The target is a bacterial DUF2442 domain-containing protein.

Target sequence: MIWITEAEYIREYKIRLVFNTGAEGIADLEDVLKNDKREIFRLTAKPGNFTKFRVEADTLVWDTGLDLAPEFLFDCVKLGEMVRG

Starting nanobody, numbered sequentially along the chain: QVQLVESGGGLVQAGGSLRLSCAVSGRTSFRYPNGWFRQAPGKEREFVAGIRWSRGTTYVADSAKGRFTISRDNAKNSVYLQMDSLKPEDTALYYCAADLFRTSRITTGPDMWYYWGQGTQVTVSS

Predicted complex (target, then binder):
Amino acid sequence: MIWITEAEYIREYKIRLVFNTGAEGIADLEDVLKNDKREIFRLTAKPGNFTKFRVEADTLVWDTGLDLAPEFLFDCVKLGEMVRG
Amino acid sequence: QVQLVESGGGLVQAGGSLRLSCAVSGRTSFRYPNGWFRQAPGKEREFVAGIRWSRGTTYVADSAKGRFTISRDNAKNSVYLQMDSLKPEDTALYYCAADLFRTSRITTGPDMWYYWGQGTQVTVSS
Repeated sequence: MIWITEAEYIREYKIRLVFNTGAEGIADLEDVLKNDKREIFRLTAKPGNFTKFRVEADTLVWDTGLDLAPEFLFDCVKLGEMVRG
Repeated sequence: QVQLVESGGGLVQAGGSLRLSCAVSGRTSFRYPNGWFRQAPGKEREFVAGIRWSRGTTYVADSAKGRFTISRDNAKNSVYLQMDSLKPEDTALYYCAADLFRTSRITTGPDMWYYWGQGTQVTVSS
């Protein structure tokens, strides 16, 4: 089972994540937040809301109520490494 | 990378049963809302059934109520669609899907589902 242990805001829509496996990297959440049509994604994408997150229940949770599966966030870190290189 | 793989499709006579399976590759735990959609030739992809991650609350489309049951086995990282009393109208390519919003309520629009399998064919003959 994979879960998040640390999260740090970097800039724009980028958050550094550390997982229980020891893996770490930067997840870029811009595309997922802006492409999903549900209102909670739009609200979380607002600059004043995006930075209001915490690690709770082993994943990233925003004050808006959005929570994302740790397995998805792990894939974002791995995809970001490949895509950005 | 998370991939959804459907299996269990096939040819069955009307009134028969099939059990579709959706397995997650590359992970030992997959904690997402899950759903089944289907697409018949010339039609749009339509919602069939969904299951929330928490508490396992399920939702079944009106066209399948009483005949189809969605379930999940977290230990096997698998989601199932039990299809009973099959009709020729159930003939379609069946897709497994998952949402990345972990605590989401089940939605019936396909645009809200992030992960998709490649589908398994179900053909119901009269």

All structures and binding outcomes here are computed predictions, not measurements.

## Mutant 1

If F101E, in the binder's CDR3, were adopted, would it be worth keeping?

Result: No, predicted binding declines sharply. F101 packs against target R38, I40, F41, L66 and D67, whereas the mutant cannot be placed reliably. A charge probably suits this largely hydrophobic patch poorly. The starting design remains the baseline.

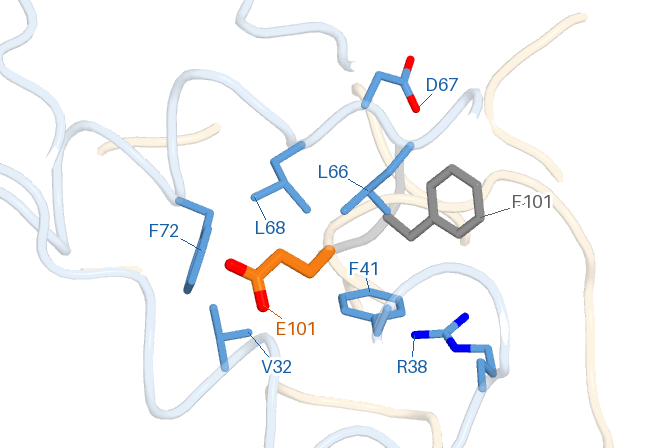
F101E overlaid on the baseline pose near target R38, F41 and L66, with the old side chain gray, the new one orange and target residues blue. Throughout, dashed lines are the polar contacts of just the one model drawn; the text goes by what most predictions agree on, which may be fewer bonds.

## Mutant 2

Is the F101H mutant a stronger binder than the baseline, or a weaker one?

Result: A much weaker one, by prediction, with no dependable pose. Histidine keeps a ring, but its smaller, more polar one presumably cannot replace phenylalanine against target I40, F41 and L66. F101 stays.

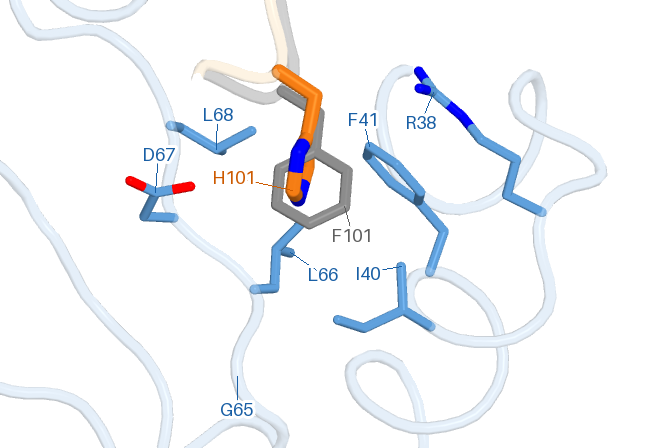
F101H beside target R38, I40, F41 and L66.

## Mutant 3

Does T103S, in CDR3, bring about stronger binding?

Result: Yes, stronger binding is predicted. Serine keeps both of threonine's hydrogen bonds to target D67, from backbone and side chain, and gives up only the packing against it. Removing a methyl group may ease the fit beside this acidic residue. T103S joins the baseline.

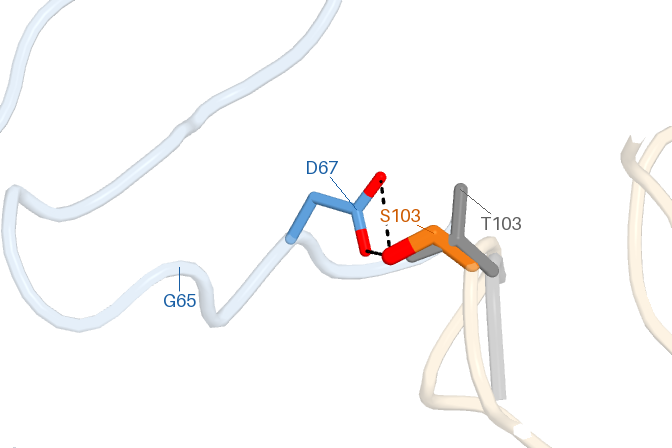
T103S beside target G65 and D67.

## Mutant 4

How do Y32L in CDR1 and Y115N in CDR3 together change affinity?

Result: They probably lower it greatly, and no convincing pose emerges. In the baseline, Y32 rests on target A69, and Y115 grazes target F72 and D75. Either ring could be needed for contact or for supporting the binder's loops. Neither edit is kept.

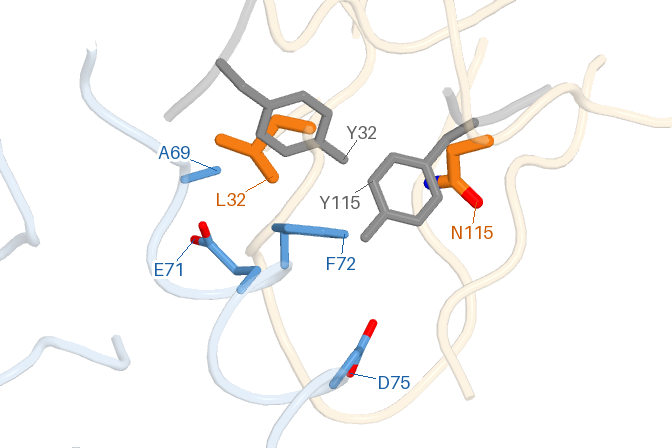
Y32L and Y115N overlaid on the baseline pose near target A69, E71, F72 and D75.

## Mutant 5

Does T107L, in CDR3, leave binding intact?

Result: No, it severely impairs predicted binding and leaves the pose uncertain. T107 only brushes target R38, so its contacts do not explain the loss; threonine may help shape the loop. It stays.

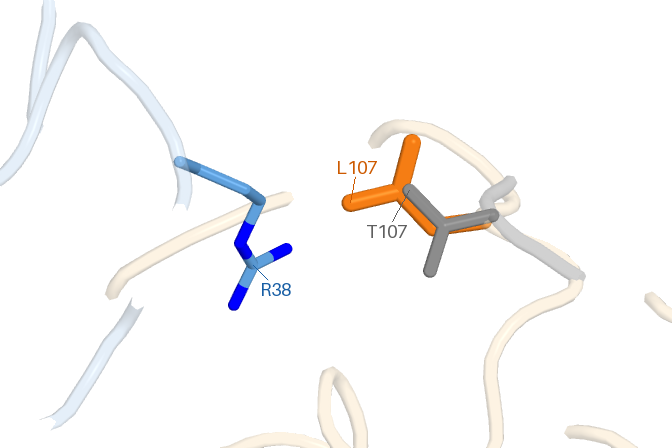
T107L overlaid on the baseline pose near target R38.

## Mutant 6

Would R31T in CDR1, with M112H in CDR3, be a gain or a loss?

Result: A predicted gain. Binder position 31 trades packing on target M1 for a hydrogen bond to target E71. H112 retains methionine's packing and backbone hydrogen bond with target R38. The new bond is a possible cause, but the edits cannot be credited separately. Both enter the baseline.

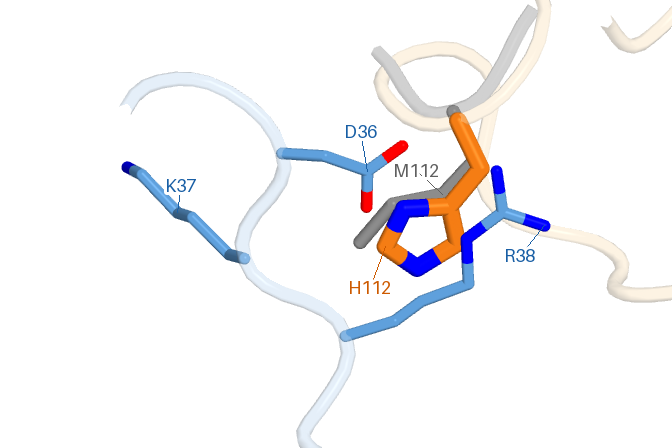
M112H beside target D36, K37 and R38.

## Mutant 7

Would the reversal T31R, combined with F101A, be worth keeping?

Result: No, modelled binding declines steeply. R31 returns to target M1, giving up the E71 bond. Of phenylalanine's five target partners, A101 reaches only F41, and binder R102 loses its bond to the backbone of target A57. New hydrogen bonds from binder H112 to target D36 and R38 do not compensate. The emptied hydrophobic patch is a likely cause, though not isolated. The baseline stands.

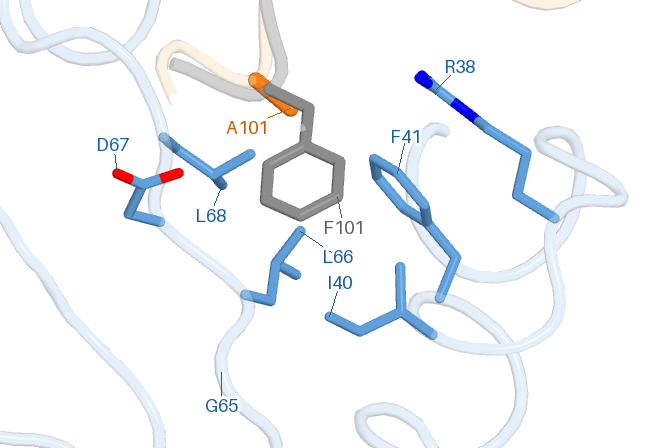
F101A beside target R38, I40, F41 and L66.

## Mutant 8

Do the CDR3 edits R102Q and Y115W make a stronger binder or a weaker one?

Result: A far weaker one is predicted, without a trustworthy pose. Baseline R102 forms a salt bridge and a backbone hydrogen bond with target D67, bonds to the backbone of A57 and packs on T59. Y115 lightly contacts target E71, F72 and D75. Lost charge, added bulk or both could be responsible, and both edits are dropped.

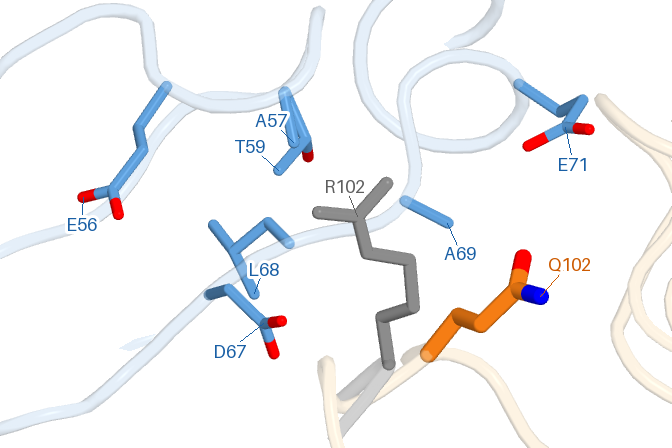
R102Q near target A57, T59 and D67.

## Mutant 9

Does L100F, in CDR3, strengthen binding?

Result: No, predicted binding weakens greatly. F100 keeps leucine's packing on target V32, F41 and F72 and its backbone bond to A69, and also reaches L68. However, binder H112 loses its backbone bond to target R38. The rigid ring may displace the loop, so extra contact need not mean better fit. L100 stays.

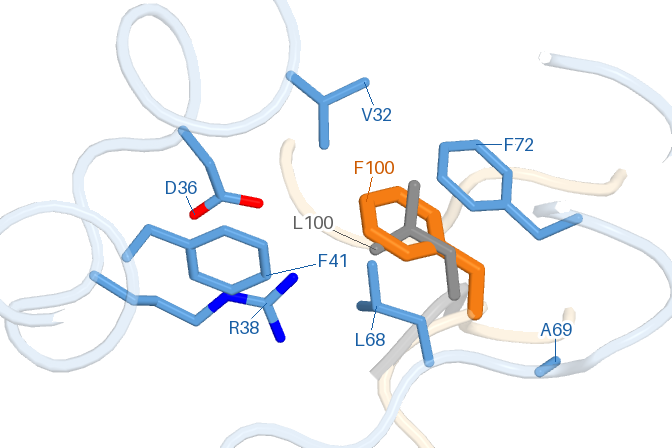
L100F among target V32, F41, L68 and F72.

## Mutant 10

How does L100R change affinity?

Result: It probably leaves it about unchanged. Arginine gives up packing on target V32 and F41, keeps the F72 contact and A69 backbone bond, and forms a salt bridge with target D36. Its flexible chain seems to exchange one interaction for another of similar worth. The baseline keeps leucine.

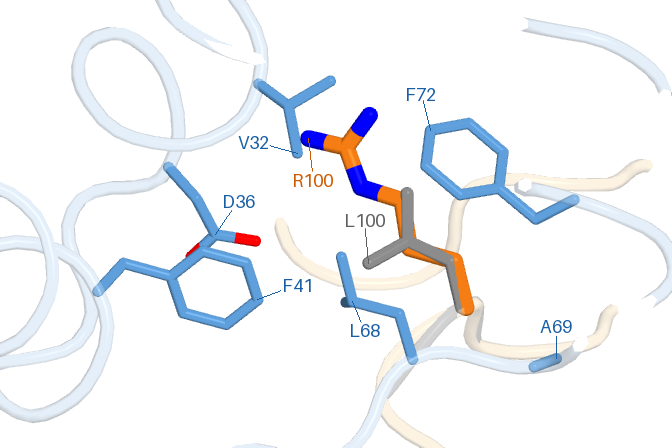
L100R near target V32, D36, F41 and F72.

## Mutant 11

Does Y32F, in CDR1, leave binding intact?

Result: Yes, and it is predicted to improve it. Both rings pack on target A69 and E71, so the contacts do not explain the gain. Tyrosine's hydroxyl makes no bond to the target and may be costly to bury. Y32F is carried forward.

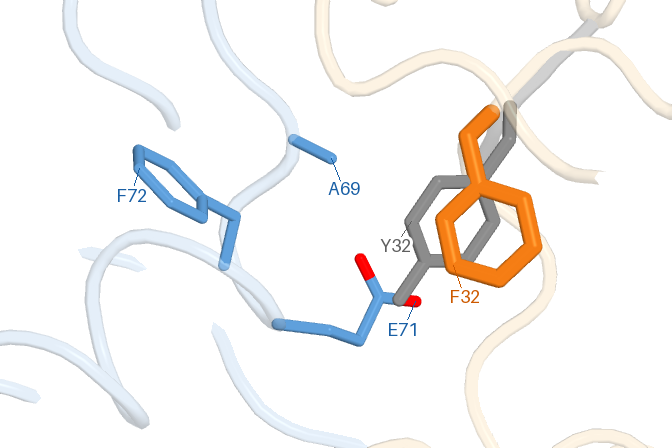
Y32F beside target A69, E71 and F72.

## Mutant 12

Would R102Q alone be a gain or a loss?

Result: A predicted loss. Glutamine still packs on target D67 and bonds to it through the backbone, but the salt bridge goes, along with the contacts to target A57 and T59. Arginine's charge and reach both appear useful, and it stays. The loss is milder than in mutant 8, hinting that Y115W also did harm there, although the baselines differ.

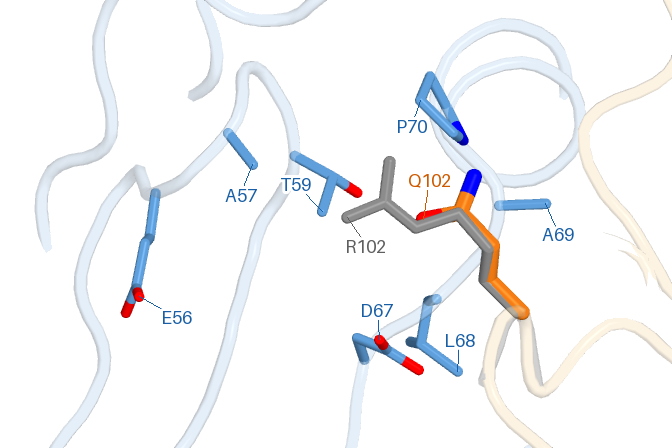
R102Q beside target A57, T59 and D67.

## Mutant 13

If T31R were adopted alone, would it be worth keeping?

Result: Not especially; predicted binding barely changes. T31 hydrogen-bonds to target E71 through both side chain and backbone, while R31 finds no lasting partner. Those bonds therefore seem dispensable, which points toward F101A as the problem in mutant 7 and casts doubt on R31T as the source of mutant 6's gain. T31 remains.

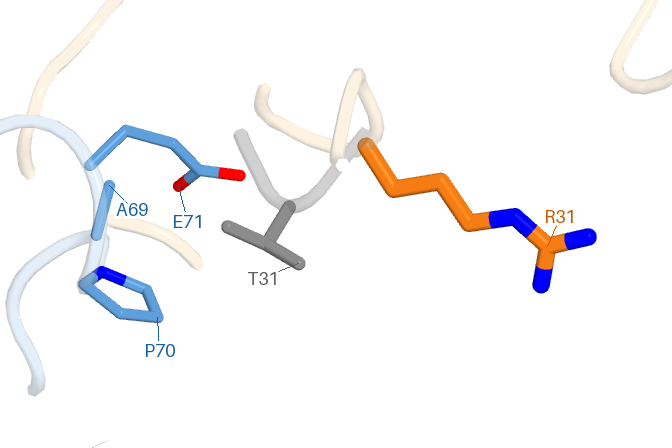
T31R near target A69, P70 and E71.

## Mutant 14

Do L100V and S103D, both in CDR3, make a stronger binder or a weaker one?

Result: A stronger one, by prediction. Valine loses target V32 and F41 but keeps the F72 packing and A69 backbone bond. D103 holds target D67 through its backbone only, and binder R102 gains another backbone bond to D67. Shorter reach and neighbouring like charges would not ordinarily help, so the loop may simply settle better. The pair enters the baseline, with neither edit individually credited.

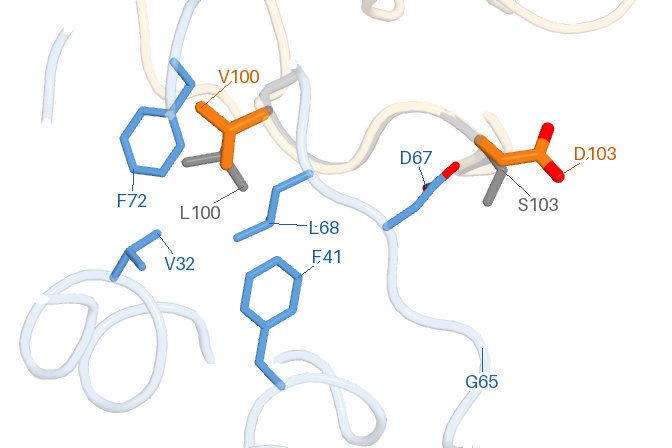
L100V and S103D near target V32, F41, D67 and F72.

## Mutant 15

Do F101W and S104E, both in CDR3, bring about stronger binding?

Result: No, computed binding weakens sharply. W101 keeps phenylalanine's partners and adds packing and a hydrogen bond with target D67, while E104 turns serine's hydrogen bond with target R38 into a salt bridge. Elsewhere, binder R27 and T28 gain bonds to target D75 and M1, respectively, but binder V2 leaves target E71 and R102 loses its extra bond to D67. Either larger side chain may shift the fit, though the contacts give no clear explanation. Neither is kept.

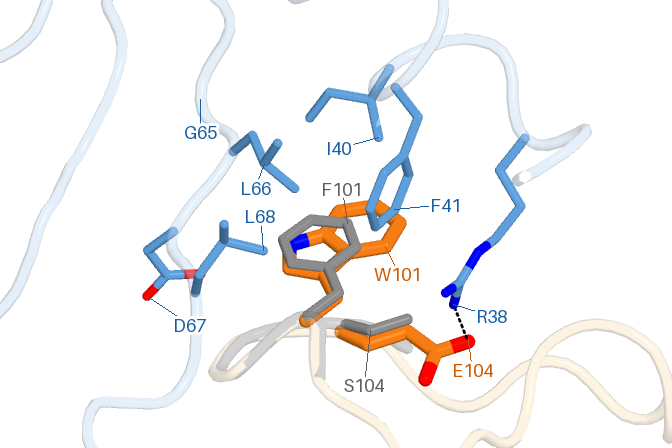
F101W and S104E near target R38, F41, L66 and D67.

## Mutant 16

How do F101Y and R102Q together change affinity?

Result: They probably lower it greatly. Y101 keeps phenylalanine's packing and also touches target D67. Q102 bonds to target T59 and packs on D67, L68 and A69, but lacks the salt bridge and the A57 bond. Binder Q1 and V2 also lose hold of target D75. R102Q is already unfavourable alone, and a hydroxyl near the hydrophobic patch may add to the cost. The baseline stands.

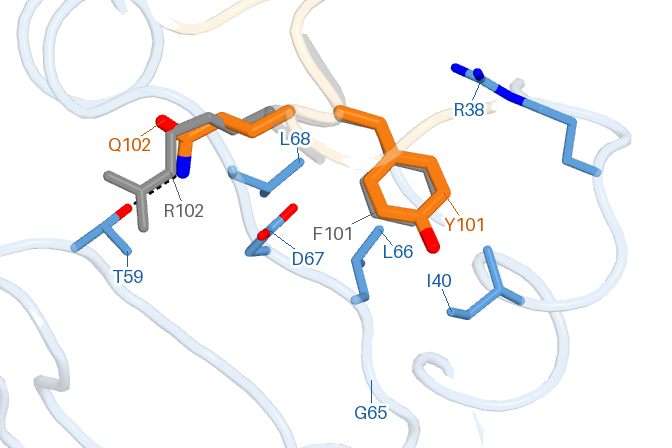
F101Y and R102Q near target I40, T59, L66 and D67.

## The best design

Mutant 14 is the best overall, with a confidently modelled interface and far better predicted binding than the start. It carries R31T, Y32F, L100V, T103D and M112H.

Final sequence: QVQLVESGGGLVQAGGSLRLSCAVSGRTSFTFPNGWFRQAPGKEREFVAGIRWSRGTTYVADSAKGRFTISRDNAKNSVYLQMDSLKPEDTALYYCAADVFRDSRITTGPDHWYYWGQGTQVTVSS

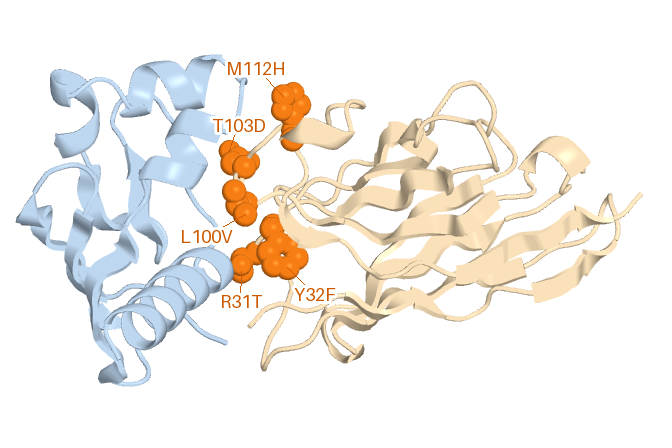
The final complex, with the target pale blue, the binder pale orange and side chains that differ from the start as orange spheres.

The predictions favor an interface carried by CDR3, with phenylalanine at binder position 101 against target R38, I40, F41 and L66, and arginine at 102 pairing with target D67. Backbone bonds run from binder 100 to target A69 and from 102 and 103 to target D67. Valine at 100 with aspartate at 103 does best, and serine at 103 beats threonine. In CDR1, position 32 favors phenylalanine against target A69 and E71, while 31 accepts threonine or arginine.

Around this core, the favored design keeps binder D99, S104 and H112 against target R38, and Y114 and Y115 on target F72. The predictions argue against charged or polar replacements at 101, glutamine at 102, phenylalanine at 100 and leucine at 107. Smaller or larger residues at 101, and changes at 104 and 115, also fare badly, but are tested only alongside other edits.